# Side-chain replacements in a minibinder against a DUF222 protein

The target is a DUF222 domain-containing protein from Acetobacteraceae, possibly a single domain of it.

Target sequence: MSLAKSASALGDFLTGARYDHSGLISALNEYLDRVRREHGLYGFADRAAAAGYGDIVMRWRTDHEAGPATEEMVRALFTPSDLDWFAEQTGLSARAVELILARQLPNVIYKRAHATTPH

The site spans helices and loops. It includes a hydrophobic patch (Leu10, Phe13, Leu14), exposed backbone around Ser22 and Gly23, a polar face (Ser26, Glu30), and the stretch from Glu88 to Ala96.

Starting binder sequence: MRIKFLGVSPELERRVRREAREILEELERLLRERGLKANIVIKLLSRTRLPSGGSRYRFRARASFFRPSDEDNPIKSFELKFEIED

Backbone model:
């Protein structure tokens, strides 16, 4: 790709669609893959149950619209160290991490439950 | 624009910056034109020895782009991968 074409394409990308969260979604999947390796297929759900959110997290596996995630729920499901790790991995502010996680967590859980590729 | 490296030696960091100099300079100019800032995080994913005796380094870049006054609501947060070979 030529430099001029690259600059134009990059400019279009920067001004394009809002709410592109692929960087944090990628980091969240990396985190959940680690939880699965260390604690098994239901490791995150078990943590959610211990925090009082087991039912809703299990429901998201079949229905991502079963109920919204909230910032309070995000802070209960993820330790401060986890949230710092997300910020470090993505370059997002701590506040942006919380807001995007609340928005995206149901869909990520749903998609992982329906994935055909094991990890 | 701010670039942070995770798990990358200072020598390899300098090499990445050198090889990406033109792209990073163009990105900085585009960001200024649009009144935006970027935080970029580059992580070394793997190093593979080549038959030639050199190495192939694979990296993941995650970037957030935002207006300085509204860092908590980034315009974009995305990921891409790239390689450098000796």
């Amino acid at each position: 790709m030529s430099l001029a074409k690259s600059a134009s394409a990059l400019g279009d990308f920067l001004t394009g669609a809002r709410y592109d969260h692929s960087g944090l979604i990628s980091a969240l999947n990396e985190y959940l893959d680690r939880v699965r390796r260390e604690h098994g297929l239901y490791g995150f759900a078990d943590r959610a149950a211990a925090a009082g959110y087991g039912d809703i997290v299990m429901r998201w596996r079949t229905d991502h619209e079963a109920g919204p995630a909230t910032e309070e729920m995000v802070r209960a499901l993820f330790t401060p160290s986890d949230l710092d790790w997300f910020a470090e991995q993505t370059g997002l502010s701590a506040r942006a991490v919380e807001l995007i996680l609340a928005r995206q967590l149901p869909n990520v859980i749903y998609k992982r439950a329906h994935a055909t590729t094991p990890h | 624009m701010r670039i942070k490296f995770l798990g990358v030696s200072p020598e390899l960091e300098r090499r990445v910056r050198r090889e990406a100099r033109e792209i990073l300079e163009e990105l900085e100019r585009l960001l200024r034109e649009r009144g935006l800032k970027a935080n970029i995080v580059i992580k070394l994913l793997s190093r593979t020895r080549l038959p030639s005796g050199g190495s192939r380094y694979r990296f993941r870049a995650r970037a957030s782009f935002f207006r300085p006054s509204d860092e908590d609501n980034p315009i974009k947060s995305f990921e891409l991968k790239f390689e450098i070979e000796d």

This 86-residue minibinder meets the site with a helix, four strands and a loop. All structures and outcomes here are computed rather than measured, so every effect on binding is a prediction. Each round applies replacements to the parent, the best design so far. Below, target residues are labelled as such, and all others are the binder's.

## Round 1: p.Pro74Val/p.Phe78Tyr

Loop residue Pro74 rests against target Leu92 and Ala96, and Phe78 on strand 4 against target Phe13. The variant underperforms in silico. Val74 trades target Ala96 for His21, Tyr78 keeps its partner, and Ser64 loses its hydrogen bond to target Gly91. Removing proline's constraint may shift the loop, though neither replacement is isolated.

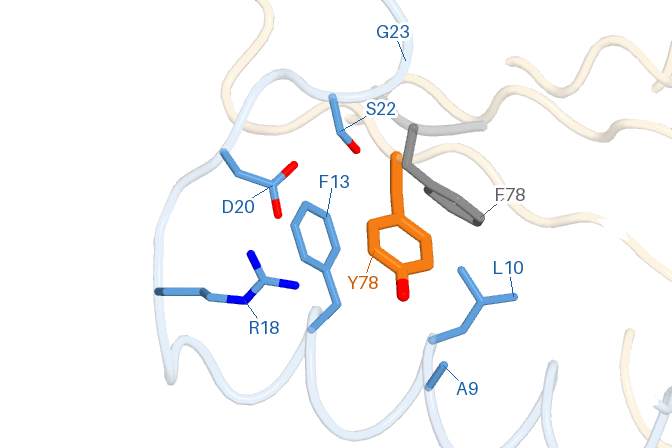
The p.Phe78Tyr replacement, old side chain gray and new orange, with target residues including Phe13 and Asp20 in blue. Only one of the repeated predictions is pictured each time, with dashes for its possible hydrogen bonds; only those that persist from model to model count as bonds in the text.

## Round 2: p.Lys4Arg/p.Glu26Leu

Lys4 on strand 1 grazes target Glu88, while helix residue Glu26 has no lasting contact. The pair is predicted to be tolerated, without gain, and is not kept. Arg4 forms a salt bridge with target Glu88 and Leu26 brushes target Ala7, contacts perhaps too peripheral to matter.

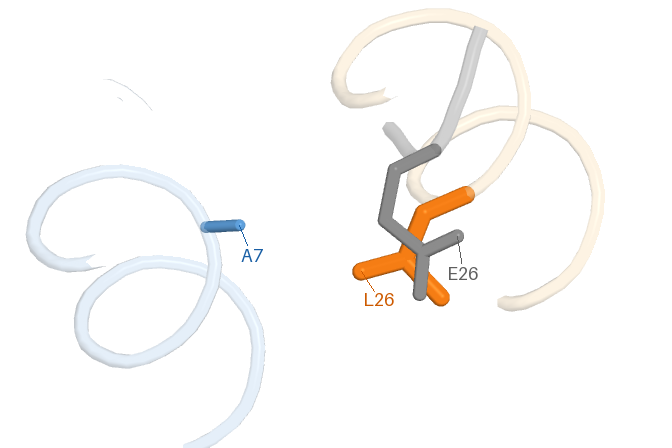
The p.Glu26Leu replacement beside target Ala7.

## Round 3: p.Arg62His/p.Asp72Trp

Arg62 on strand 3 hydrogen-bonds to target Gly23, Ser26 and Gln89 and pairs with target Glu30. Loop residue Asp72 bonds to target Ser93 and lies against target Arg95. The result is a large predicted loss, with no reliable binding arrangement. Histidine, shorter and mostly neutral, probably cannot sustain arginine's network, although the bulky Trp72 may contribute.

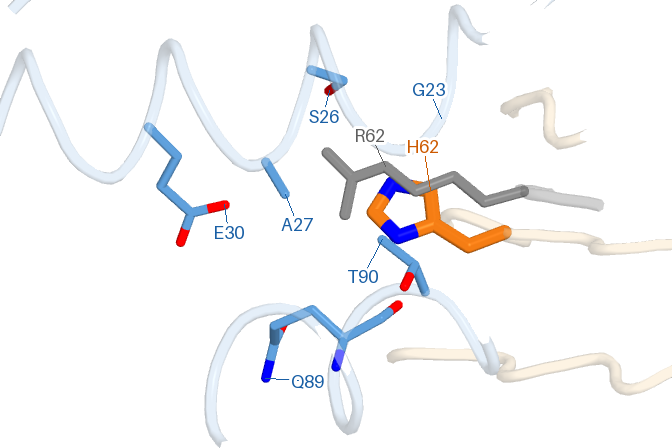
The p.Arg62His replacement among target Ser26, Glu30 and Gln89.

## Round 4: p.Arg67Asp/p.Glu79Ser

Arg67 in the loop has no regular target partner, and Glu79 on strand 4 hydrogen-bonds to target Ser26. This variant is expected to be a much weaker binder. Its placement is uncertain. Serine may be too short to keep the bond, or the charge reversal may disturb the loop.

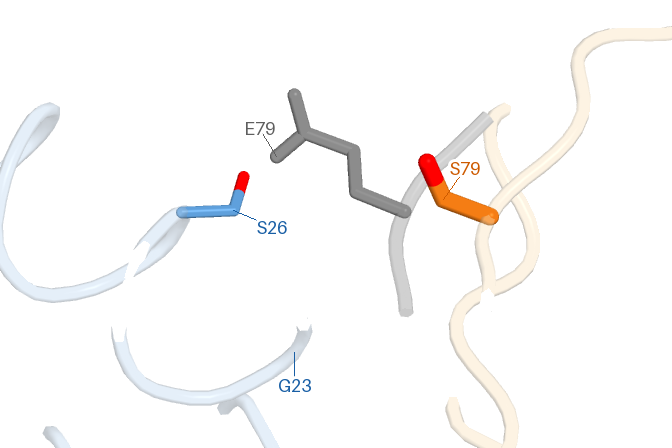
The p.Glu79Ser replacement near target Gly23 and Ser26.

## Round 5: p.Ser77Asp/p.Phe78Glu

On strand 4, Ser77 pairs its backbone with target Ser22 and Gly23, while Phe78 touches target Phe13. The combination is predicted to be severely damaging, and no dependable complex emerges. Adjacent carboxylates may be too much charge for a surface bearing target Phe13 and Asp20, which says little about either replacement alone.

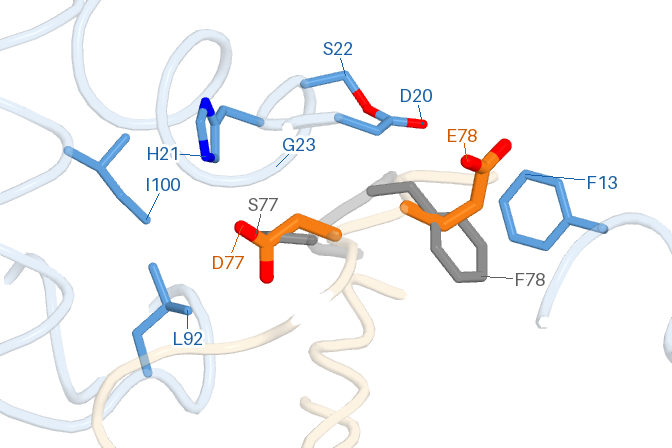
The p.Ser77Asp/p.Phe78Glu replacements with target Phe13, Asp20 and His21.

## Round 6: p.Lys43Thr/p.Pro74Trp

Lys43 on strand 2 forms a salt bridge with target Glu30, and Pro74 sits against target Leu92 and Ala96. Predicted binding is essentially unchanged, so the parent stays. Trp74 additionally reaches target His21, Leu99 and Ile100, while Thr43 only skims target Gln89. The added burial may offset the lost salt bridge.

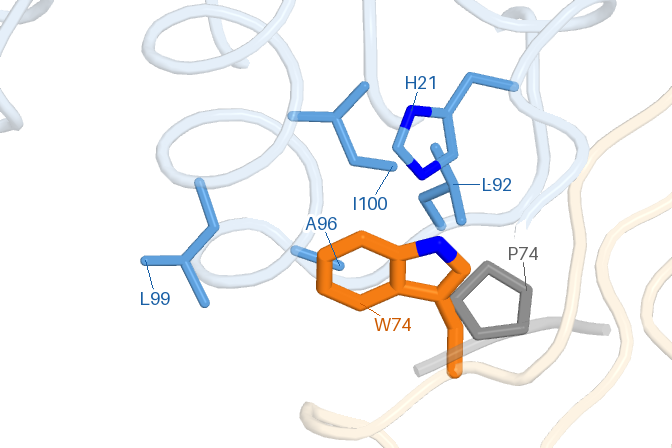
The p.Pro74Trp replacement with target His21, Leu92, Ala96, Leu99 and Ile100.

## Round 7: p.Arg34Leu/p.Val41Ala

Helix residue Arg34 makes no consistent contact, and Val41 on strand 2 lies against target Gln89. The variant underperforms badly in silico and cannot be placed reliably. Alanine may leave a gap at the interface or weaken the strand, but Leu34 could share responsibility.

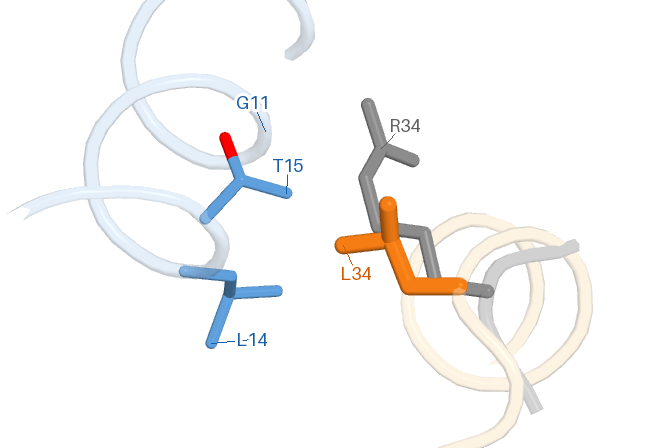
The p.Arg34Leu replacement near target Gly11, Leu14 and Thr15.

## Round 8: p.Arg67Gln/p.Glu79Tyr

Arg67 lacks a stable target contact, whereas Glu79 bonds to target Ser26. A large predicted loss follows, leaving the interface undefined. As in round 4, both positions change together, so the cost could reflect either Glu79's hydrogen bond or a structural role for Arg67.

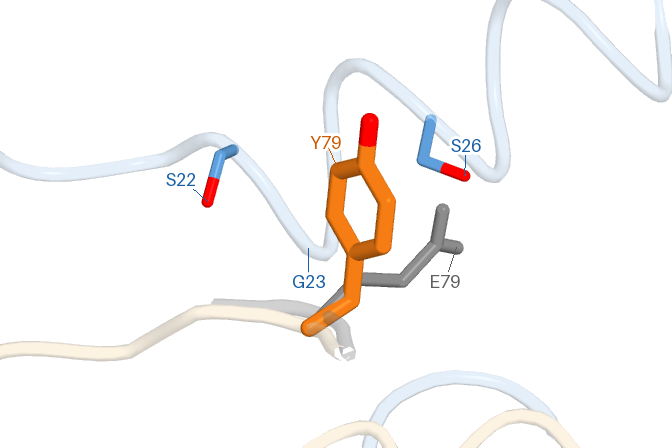
The p.Glu79Tyr replacement near target Ser22, Gly23 and Ser26.

## Round 9: p.Lys4Asn/p.Ser64Gln

Lys4 lightly touches target Glu88. Ser64 on strand 3 bonds to the backbone of target Gly91 and contacts target Leu92. The pair is neutral in silico and is not retained. Asn4 has no regular partner, and Gln64 bonds to the backbone of target Thr90 instead. A new bond from Lys43 to target Gln89 may balance those Ser77 loses to target Ser22.

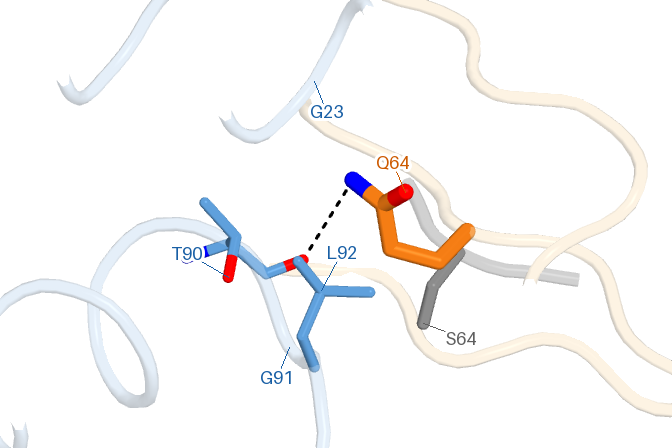
The p.Ser64Gln replacement beside target Thr90, Gly91 and Leu92.

## Round 10: p.Leu27Thr/p.Val41Arg

Helix residue Leu27 meets target Leu10, and Val41 meets target Gln89. Much weaker binding is expected of this variant, which finds no convincing position. Threonine plausibly covers the hydrophobic patch less well, and arginine may crowd the space valine fills.

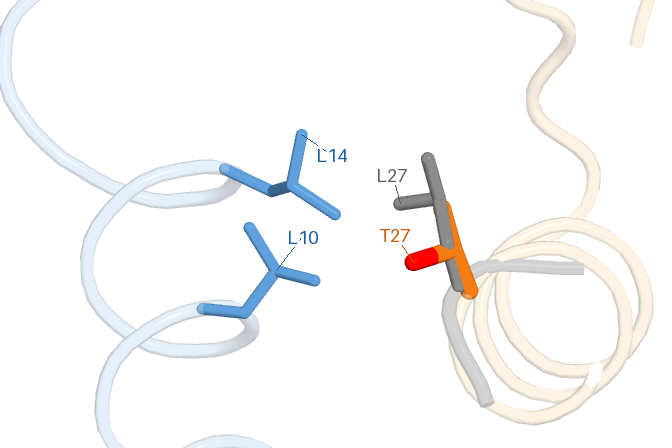
The p.Leu27Thr replacement facing target Leu10 and Leu14.

## Round 11: p.Leu27Val/p.Lys43Glu

Leu27 contacts target Leu10, while Lys43 pairs with target Glu30. These replacements are predicted to be highly damaging, with no trustworthy geometry. Losing the salt bridge is tolerated alongside Trp74 in round 6, so repulsion from target Glu30 or valine's shorter reach seems a likelier cause.

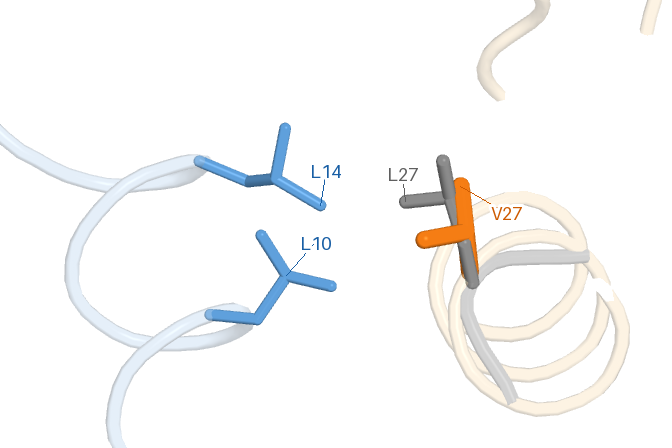
The p.Leu27Val replacement facing target Leu10 and Leu14.

## Round 12: p.Ser64Thr/p.Asp72Thr

Ser64 hydrogen-bonds to target Gly91, and Asp72 to target Ser93. The outcome is a large predicted loss. Thr64 switches to the backbone of target Thr90, and Thr72 still touches target Arg95 but loses the hydrogen bond. A similar switch at position 64 is tolerated in round 9, which tentatively implicates Thr72 or the branching of Thr64.

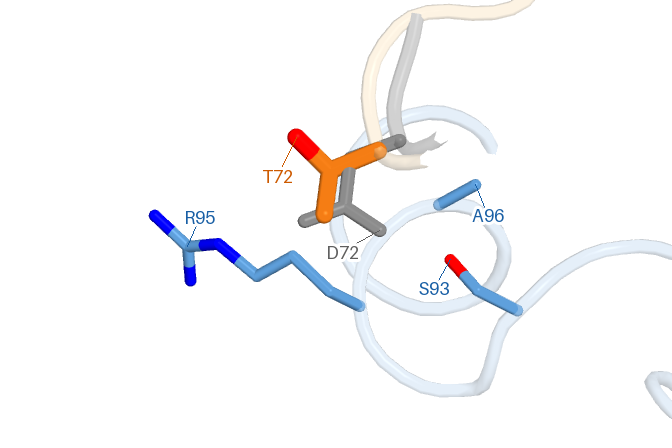
The p.Asp72Thr replacement with target Ser93, Arg95 and Ala96.

## Round 13: p.Ile23Ala/p.Ser77Asp

Helix residue Ile23 has no persistent contact. Ser77 leans on target His21 and pairs with the backbone of target Ser22 and Gly23. The variant outperforms the parent in silico and takes its place.

Asp77 extends the backbone pairing to target Asp20 and His21, and its side chain bonds to the backbone of target Leu24. Aspartate suits the free amide groups at the start of a helix, which may explain the gain. Ala23 lightly touches target Leu3 and Ala7 and might also allow a closer approach.

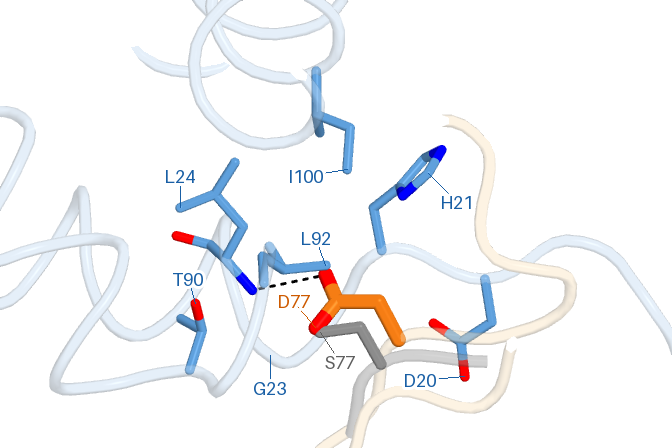
The p.Ser77Asp replacement among target Asp20, His21, Gly23 and Leu24.

## Round 14: p.Phe78Thr/p.Glu83Tyr

In the new parent, Phe78 contacts target Leu10 and Phe13, and Glu83, further along strand 4, grazes target Met1. The pair is predicted to be advantageous and is carried forward. Thr78 hydrogen-bonds to target Asp20 and Ser22, Asp77 gains a bond to target His21, and Tyr83 remains a marginal contact. A small, strand-favoring hydroxyl residue probably suits this polar loop, though its contribution is not isolated.

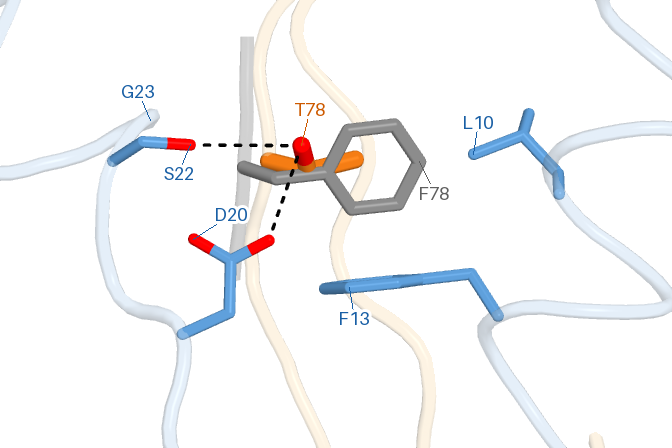
The p.Phe78Thr replacement with target Phe13, Asp20 and Ser22.

## Round 15: p.Arg34Gln/p.Leu80Phe

Arg34 now lies against target Leu14, and Leu80 on strand 4 against target Ser6 and Leu10. The variant is expected to be a far weaker binder and has no well-defined placement. Phenylalanine may overfill the space beside the target helix, while glutamine may cover target Leu14 less well.

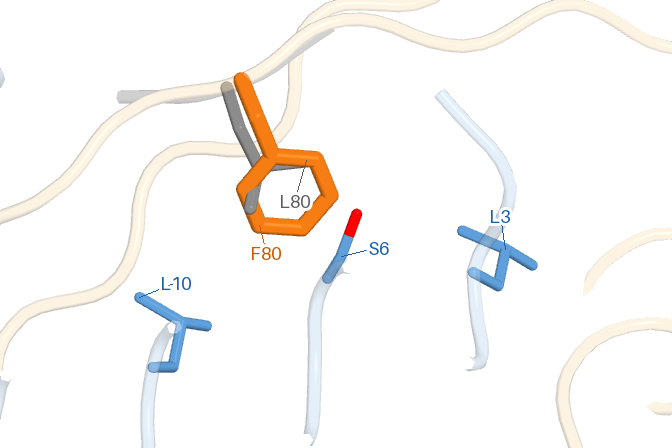
The p.Leu80Phe replacement near target Leu3, Ser6 and Leu10.

## Round 16: p.Pro74Ile/p.Asp77Tyr

Pro74 touches target Leu92 and Ala96, while Asp77 bonds along target Asp20 to Leu24. The predicted loss is large, and the complex is unresolved. Tyrosine probably cannot reproduce aspartate's compact hydrogen bonding, and Ile74 may also reshape the loop.

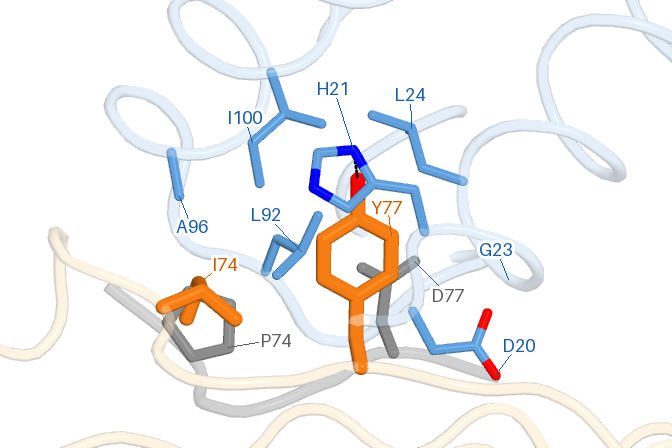
The p.Pro74Ile/p.Asp77Tyr replacements with target His21, Leu24, Leu92 and Ala96.

## Round 17: p.Ala23Arg/p.Val41Leu

Ala23 skims target Leu3, Ala4 and Ala7, and Val41 contacts target Gln89. In silico, the pair underperforms by a wide margin and gives no credible arrangement. Arginine may collide with the target's first helix, or leucine may fit the strand less well than valine.

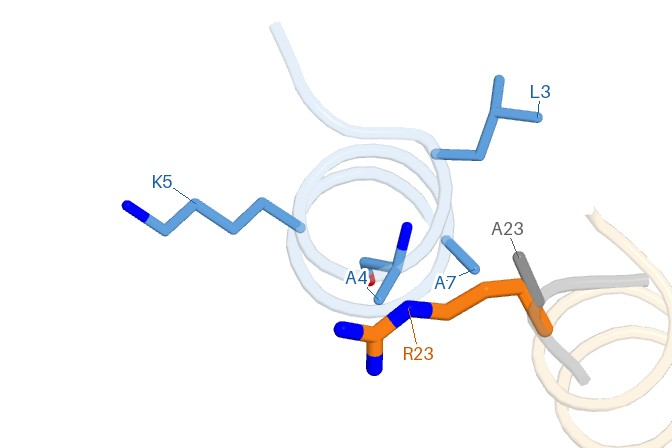
The p.Ala23Arg replacement near target Leu3, Ala4, Lys5 and Ala7.

## Round 18: p.Phe65Trp/p.Asp77Tyr

Phe65 on strand 3 rests on target Leu14, and Asp77 holds the segment around target His21. The change is predicted to be very damaging. Trp65 adds contact with target Thr15, but Tyr77 merely lies against target Gly23 and Leu24. The hydrogen bonds at position 77 vanish, as do those from Arg62 and Ser64 to the target backbone, which likely outweighs the added packing.

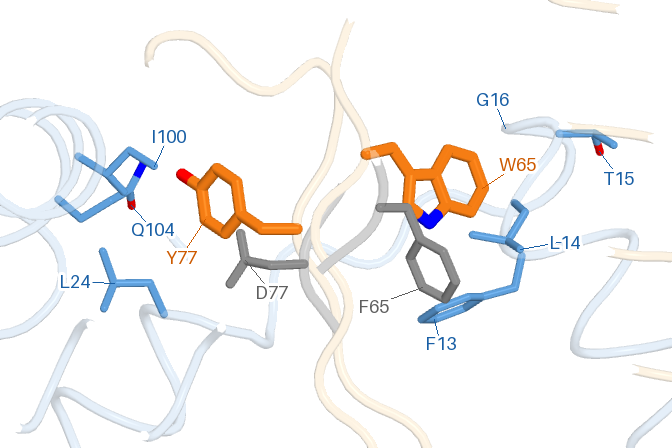
The p.Phe65Trp/p.Asp77Tyr replacements with target Phe13, Leu14, Thr15 and Leu24.

## Round 19: p.Ser69Gly/p.Tyr83Phe

Loop residue Ser69 has no settled contact, and Tyr83 just reaches target Met1. The pair yields a predicted gain and is kept. Phe83 lies against target Met1 and Ser2 and forms a backbone hydrogen bond with the former. The less polar ring may help seat the target's N-terminus along strand 4. Gly69 gains no contact but could ease the loop's turn.

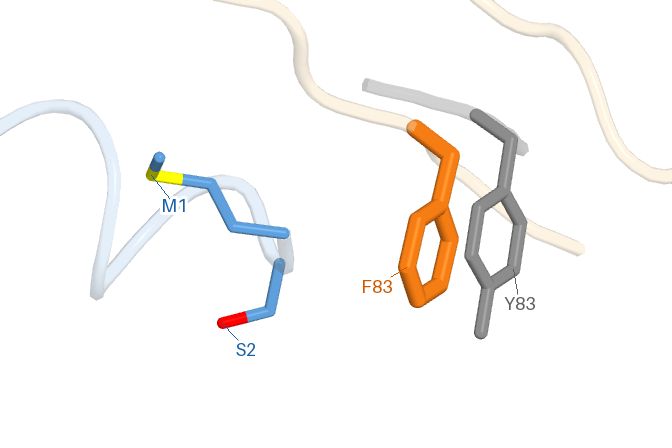
The p.Tyr83Phe replacement beside target Met1 and Ser2.

## The resulting design: p.Ile23Ala/p.Ser69Gly/p.Ser77Asp/p.Phe78Thr/p.Glu83Phe

The best design combines rounds 13, 14 and 19. It is expected to be a much stronger binder than the starting design, and its interface is modelled with confidence.

Final binder sequence: MRIKFLGVSPELERRVRREAREALEELERLLRERGLKANIVIKLLSRTRLPSGGSRYRFRARASFFRPGDEDNPIKDTELKFFIED

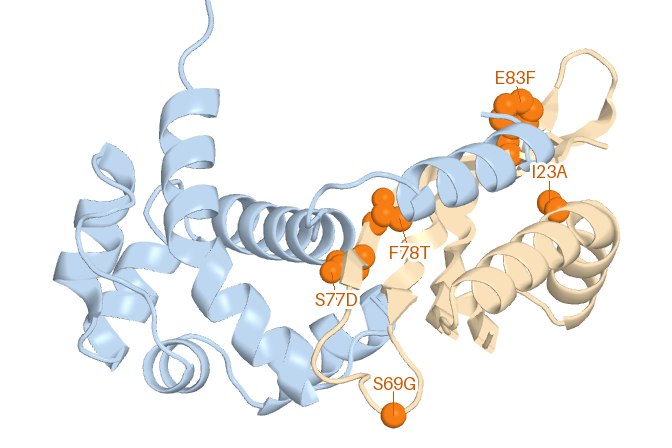
The whole final complex, target pale blue and binder pale orange, with side chains that differ from the start as orange spheres.

## What this target wants from a binder

The predictions favor a strand that pairs with exposed target backbone: Asp77 along target Asp20 to Leu24, supported by the small, polar Thr78, and Lys81 and Phe83 at target Met1. They also favor long cationic side chains, Arg60 and Arg62, facing target Glu30, and hydrogen-bonding groups at Ser64, Asp72 and Glu79. Hydrophobic Leu27, Leu31, Phe65 and Leu80 cover target Leu10, Phe13 and Leu14, with a small residue at 23 and valine at 41 completing the fit.

Because replacements come in pairs, individual warnings are tentative. The predictions disfavor tyrosine at 77, acids at both 77 and 78, an acid facing target Glu30, shorter side chains at 27 or 62, arginine at 23 and phenylalanine at 80. Every replacement of Val41, Arg67, Asp72 or Glu79 accompanies a large predicted loss, whereas position 4 appears permissive.